Editing a nanobody against a Xanthomonas nuclear transport factor 2 family protein

The binder covers a surface made of a helix near the start of the target chain and the strands beside it, where charged side chains, hydrophobic side chains and exposed backbone lie close together. The target is a nuclear transport factor 2 family protein from Xanthomonas, possibly one domain of it, and the binder is a nanobody with binding loops CDR1, CDR2 and CDR3. All structures and binding effects here are computed, and none has been measured.

Target sequence: MNEKKDAERLMSELLEFAKKMLAQHGEFHPFGAYLSSSEEIVQVGVEGGSAREKVARIEASFRDLAARGGVRVFGIATNIDLAAGDGRVADAIQVFLEHRDGYCADVFFRYELDEGLTILETSAQQGDRRLFALSH

Starting nanobody sequence: QGQLVESGGGLVQPGGSLRLSCADAGSIFNTLYMGWYRQAPGKERELVARISFLGSTDYADFVKGRFTISRDNAKSTLYLQMNSLKPEDTAMYYCAKKTFDSSGGGYDYWGQGTRVTVSA

Predicted complex (target, then binder):
Amino acid sequence: MNEKKDAERLMSELLEFAKKMLAQHGEFHPFGAYLSSSEEIVQVGVEGGSAREKVARIEASFRDLAARGGVRVFGIATNIDLAAGDGRVADAIQVFLEHRDGYCADVFFRYELDEGLTILETSAQQGDRRLFALSH
Amino acid sequence: QGQLVESGGGLVQPGGSLRLSCADAGSIFNTLYMGWYRQAPGKERELVARISFLGSTDYADFVKGRFTISRDNAKSTLYLQMNSLKPEDTAMYYCAKKTFDSSGGGYDYWGQGTRVTVSA
Repeated sequence: MNEKKDAERLMSELLEFAKKMLAQHGEFHPFGAYLSSSEEIVQVGVEGGSAREKVARIEASFRDLAARGGVRVFGIATNIDLAAGDGRVADAIQVFLEHRDGYCADVFFRYELDEGLTILETSAQQGDRRLFALSH
Repeated sequence: QGQLVESGGGLVQPGGSLRLSCADAGSIFNTLYMGWYRQAPGKERELVARISFLGSTDYADFVKGRFTISRDNAKSTLYLQMNSLKPEDTAMYYCAKKTFDSSGGGYDYWGQGTRVTVSA
């Protein structure tokens, strides 16, 4: 299975959960997931702290997991503000994806939450690898 | 948003080529995946090829490397390059798309189809 298929599979799981939280609660807190070498998807969340602190703890946990092996791709979902195509700031779901074999992307799903959740504009850009990097 | 219009079908000899196009009047950037399906008279509709947002592809076994799906985001257009066409490829060909808005499997929008006829 290639890197993009692994990443898309994990992205879909992260996105579906984020959409569910947005639809039910109007927000979601940072969370992560990974696809193991045994084809299992494991979701990871952390309690307490700011969004930034939650992300930092998820990343630290994922670096430890990467060092032990057995993970094919990590993903981290965050609720962010993003500049819209018209120059305005809009809400977006950001999904960071990092595959052990090199694929790395940030994917953005701009949305509106107005009598329901609508995904409007989506984009992807090359991400900065930081989870499978040197363990030092 | 959700309007899909196929073109490029026609009559072609065995061994010939066609390129199908699917214009998406909506935003292709909101698209989780798009696919080509075909339906021959008296048969069920079947997947030909699918391409996802990040560019991964799936092909039906009967394609056997003869067809190539691709996407041009600047033109909001999905393509199916069909080479080495055979009489059994004769069918209506449909474009379909699923958006990030919806949940569950399947497709949210379907085009009206373009006819491909492969005969001597």

Numbering is sequential along each chain and follows no antibody scheme. Every edit is made to the nanobody and judged against the baseline, the best design so far.

Problem 1. The first trial makes the edit Asn30Tyr in CDR1, where the asparagine hydrogen-bonds to the backbone of target Ile119. How does the variant compare with the starting design?

Solution. It ranks lower and is set aside. The variant cannot be placed reliably on the target, so its contacts are unknown. A long aromatic side chain may be unable to reproduce the short amide's hydrogen bond.

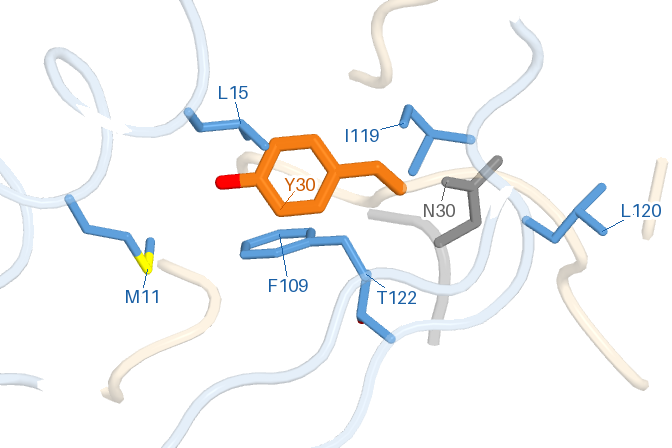
Asn30Tyr is shown near target Ile119, Leu120 and Thr122, with the old side chain gray, the new one orange and target residues blue. In every panel, a dashed line is a polar contact in that particular model; the discussion ignores those that don't recur across predictions.

Problem 2. Asn30Thr replaces the same partner of the target's Ile119 backbone with a small hydroxyl-bearing residue. What happens?

Solution. This edit is predicted to be damaging, and Asn30 stays. Again no dependable pose emerges. Since both a large and a small replacement lose ground, the position probably depends on asparagine's particular reach and geometry.

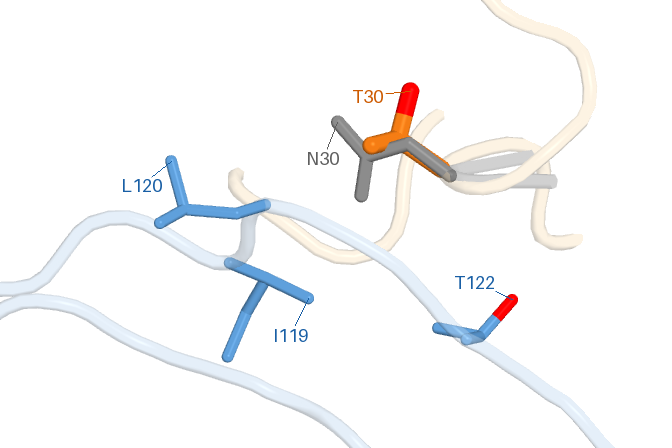
Asn30Thr is shown with target Ile119, Leu120 and Thr122.

Problem 3. In CDR2, Leu54 rests against target Glu8 and Tyr103, while its backbone hydrogen-bonds to target Lys4 and Glu8. What does Leu54Phe do?

Solution. The variant underperforms in silico, leaving the baseline unchanged. Its position on the target is uncertain, but a rigid ring plausibly fits poorly where leucine sits between helix and strands.

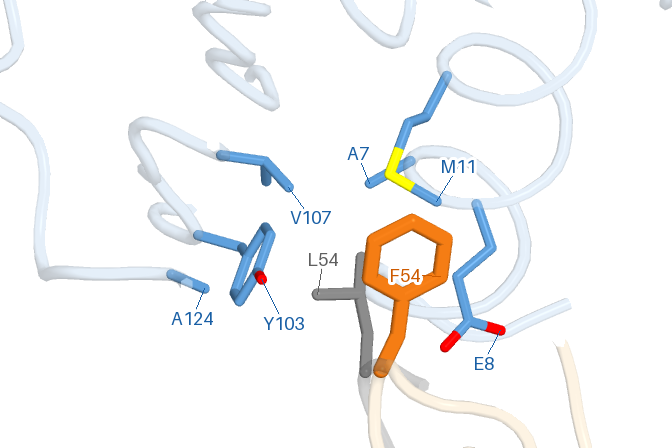
Leu54Phe is laid onto the earlier design's pose, near target Ala7, Glu8, Met11 and Tyr103.

Problem 4. Asp101 in CDR3 lies against target Thr118 and Ile119 and hydrogen-bonds to the Ile119 backbone. How does Asp101Leu fare?

Solution. It is disfavored by the calculation and dropped. There is no trustworthy pose to inspect. Leucine's side chain cannot form hydrogen bonds, so loss of the polar link to the strand is a reasonable explanation.

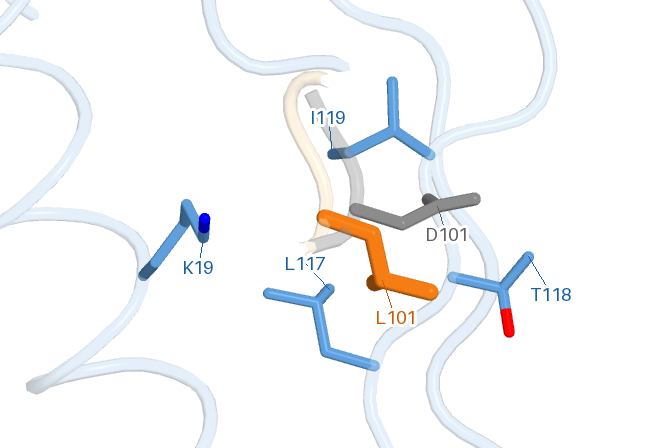
Asp101Leu is shown with target Lys19, Thr118 and Ile119.

Problem 5. Asp101Asn turns that same acid, beside target Thr118 and Ile119, into an amide. Where does the variant rank?

Solution. It ranks higher and becomes the baseline. Asn101 keeps the hydrogen bond and packing with Ile119, though not the Thr118 contact. Elsewhere, backbone hydrogen bonds from binder Gly55 to target Glu8 and from binder Ser102 to target Lys19 disappear. The contacts alone do not explain the gain. Perhaps a neutral amide, which can both donate and accept hydrogen bonds, is easier to bury against backbone than a charge.

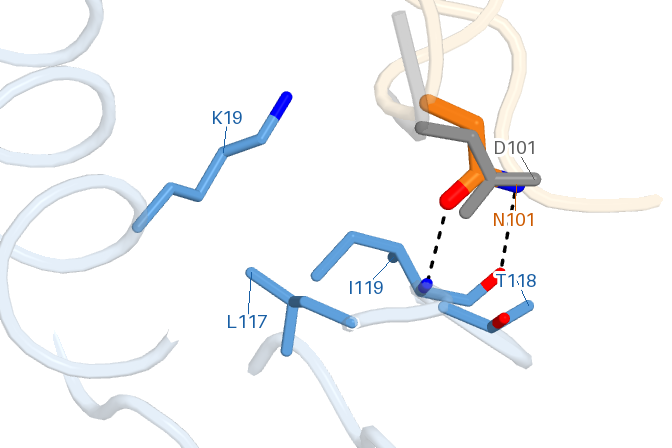
Asp101Asn appears beside target Lys19, Thr118 and Ile119.

Problem 6. Leu54Ala shortens the CDR2 side chain that touches target Glu8 and Tyr103 to a methyl group. What is the effect?

Solution. The edit is predicted to be severely damaging, so leucine remains. No reliable pose is found. Alanine probably leaves hydrophobic space unfilled, which together with the phenylalanine result suggests a site sensitive to size.

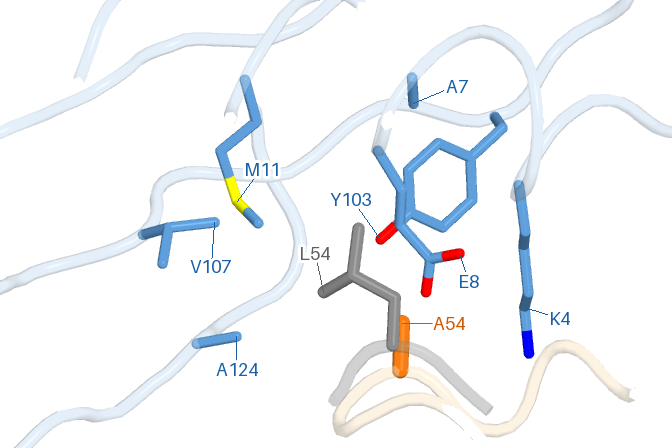
Leu54Ala is laid onto the earlier design's pose, among target Ala7, Glu8, Met11 and Tyr103.

Problem 7. The baseline's Asn101 contacts target Ile119 and hydrogen-bonds to its backbone. How does Asn101Ile compare?

Solution. It ranks far lower, and Asn101 is retained. The calculation does not settle on a binding arrangement. Like leucine, isoleucine lacks a polar group for the target backbone, and its branching near the main chain may also strain the loop.

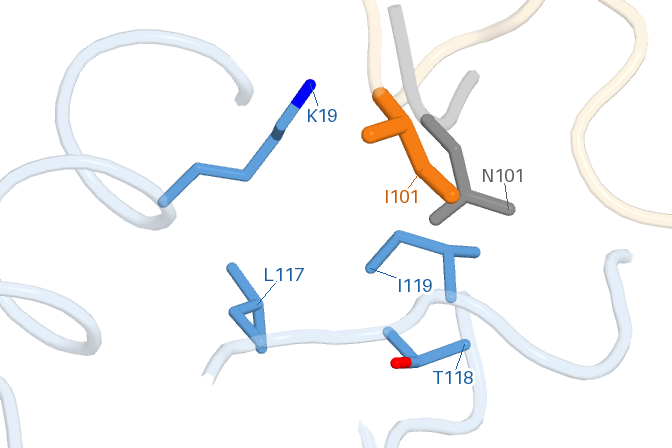
Asn101Ile is shown with target Leu117, Thr118 and Ile119.

Problem 8. Ser52 in CDR2 hydrogen-bonds to Glu8 on the target helix. What follows when Ser52Gly removes its side chain?

Solution. The variant outperforms the baseline in silico by a wide margin and replaces it. Gly52 itself only grazes Glu8, but the backbones of binder Phe53, Gly55 and Ser56 gain hydrogen bonds to that glutamate. Binder Phe53 loses its contact with target Ala124, and binder Thr57 its backbone hydrogen bond to target Lys5. The extra room or flexibility probably lets the loop cup the carboxylate with backbone NH groups, more than repaying the lost serine bond.

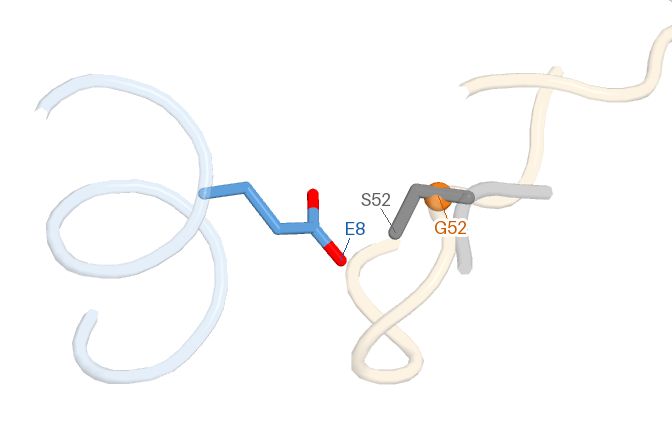
Ser52Gly is shown with target Glu8.

Problem 9. Binder Leu54 now nestles against target Ala7, Glu8, Met11 and Tyr103, with a backbone hydrogen bond to Glu8. What is predicted for Leu54Thr?

Solution. The calculation disfavors it, and the baseline stands. Thr54 touches target Lys4 and Glu8, bonds to both through its backbone and adds a side-chain hydrogen bond to Glu8, but no longer packs against Ala7, Met11 or Tyr103. Also lost are binder Gly55's bond to Glu8 and the contacts of binder Phe53 with target Ser123 and binder Ser56 with target Lys4. The new polar contacts apparently cannot replace leucine's hydrophobic fit.

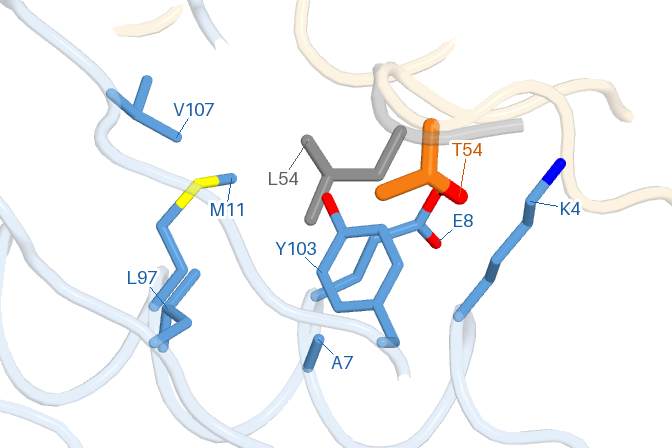
Leu54Thr appears among target Lys4, Ala7, Glu8, Met11 and Tyr103.

Problem 10. Phe29 in CDR1 hydrogen-bonds through its backbone to target Thr122. How does Phe29Ser fare?

Solution. The edit is predicted to be advantageous and is carried forward. Ser29 makes the same backbone bond, so the contacts offer no explanation. One possibility is that a small polar residue suits the loop better than a ring with no target surface to lean on.

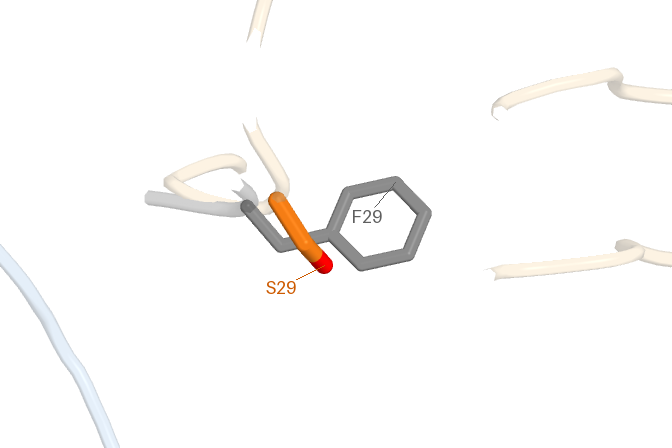
Phe29Ser is shown with no target residue close enough to be drawn.

Problem 11. Gly52Lys puts a long, positively charged side chain where glycine only brushes target Glu8. What is the outcome?

Solution. The variant is strongly disfavored by the calculation, and Gly52 stays. Lys52 lies against Glu8 without a salt bridge, and binder Phe53 loses its backbone bond to that residue. Phe53 gains contact with target Met11, while binder Leu54 and Thr57 regain backbone bonds to target Lys4 and Lys5, respectively. This partly resembles the arrangement with serine, suggesting that a side chain here hinders the loop from closing around Glu8.

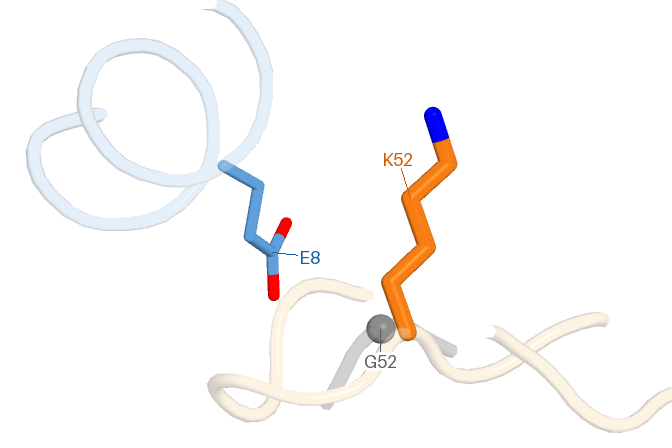
Gly52Lys is shown with target Glu8.

Problem 12. Ser103 in CDR3 has no lasting contact with the target. What does Ser103Thr do?

Solution. The edit is predicted to be tolerated, ranking about level, and is not adopted. Thr103 likewise finds no steady partner, although binder Leu54 picks up contact with target Met11. The added methyl group probably lies outside the interface.

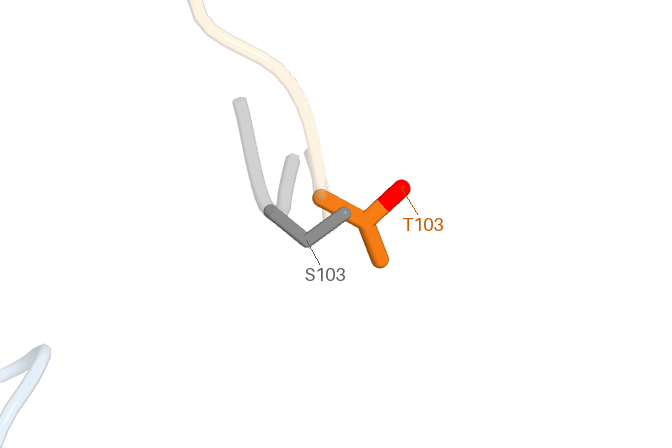
Ser103Thr is shown with no target residue near enough to appear.

Problem 13. Leu32 in CDR1 makes only glancing contact with target Met11 and Ser12. Where does Leu32Phe rank?

Solution. It ranks about the same, so the baseline keeps leucine. The ring does settle against Met11 and Ser12. The added contact brings no evident benefit, perhaps because accommodating the ring costs as much as it returns.

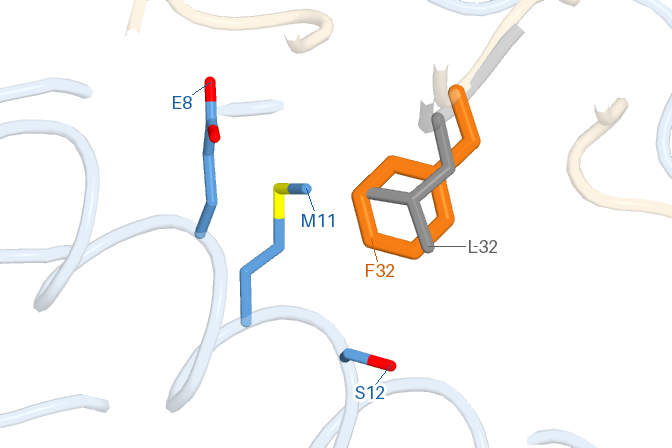
Leu32Phe appears beside target Glu8, Met11 and Ser12.

Problem 14. Gly105Ser adds a small side chain at a CDR3 position with no consistent target contact. How does the design respond?

Solution. The calculation neither favors nor disfavors the edit, and glycine remains. Ser105 makes no persistent contact either, which likely explains the unchanged standing.

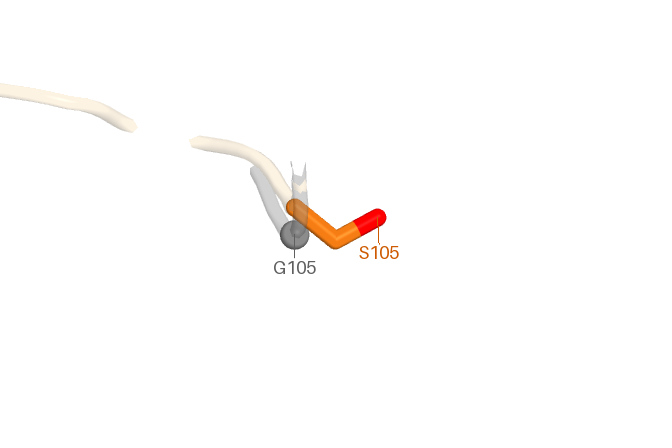
Gly105Ser is shown with no target residue within drawing distance.

Problem 15. Asn101Asp restores the original acid where asparagine touches target Ile119 and bonds to its backbone. What happens now that the binder carries Ser29 and Gly52?

Solution. The variant underperforms in silico, and Asn101 is kept. Asp101 holds the hydrogen bond but loses the packing against Ile119. This agrees with trial 5 and supports the inference that the site prefers a neutral polar group.

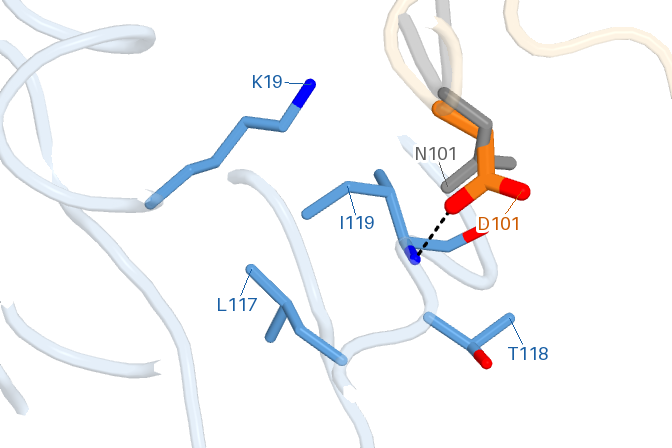
Asn101Asp is shown with target Lys19, Thr118 and Ile119.

The best design overall combines Phe29Ser, Ser52Gly and Asp101Asn. It ranks far higher than the starting nanobody, and its interface is predicted with confidence.

Final nanobody sequence: QGQLVESGGGLVQPGGSLRLSCADAGSISNTLYMGWYRQAPGKERELVARIGFLGSTDYADFVKGRFTISRDNAKSTLYLQMNSLKPEDTAMYYCAKKTFNSSGGGYDYWGQGTRVTVSA

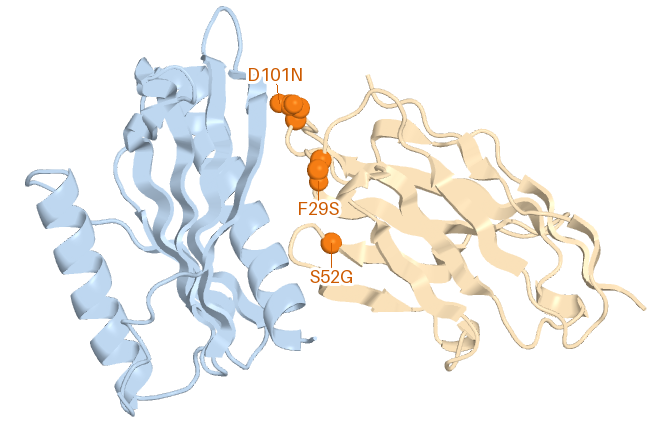
The whole final complex is shown with the target pale blue, the binder pale orange and the side chains that differ from the start as orange spheres.

On the target helix, the predictions favor a binder that surrounds Glu8 with backbone hydrogen bonds from CDR2 residues 53 to 56. That arrangement does best with glycine at 52, ahead of serine or lysine. Binder position 54 favors leucine, a medium-sized hydrophobic residue lying against target Ala7, Glu8 and Tyr103, over phenylalanine, alanine or threonine. Along the strand, the predictions favor asparagine at binder positions 30 and 101, each bonding to the backbone of target Ile119. They argue against tyrosine or threonine at 30 and against acidic or aliphatic side chains at 101. Position 29 reaches target Thr122 through its backbone and does better with serine than phenylalanine.

The modelled interface also includes binder Phe100 against target Met11, Leu15, Phe109, Ile119 and Thr122, binder Phe53 against target Thr122, and a salt bridge from binder Asp58 to target Lys5, although no trial tests these positions. The larger side chains tried at binder positions 32, 103 and 105 offer no predicted gain. Overall, the predictions favor room for backbone around the target's glutamate, a well-sized hydrophobic residue beside it and neutral amides along the strand.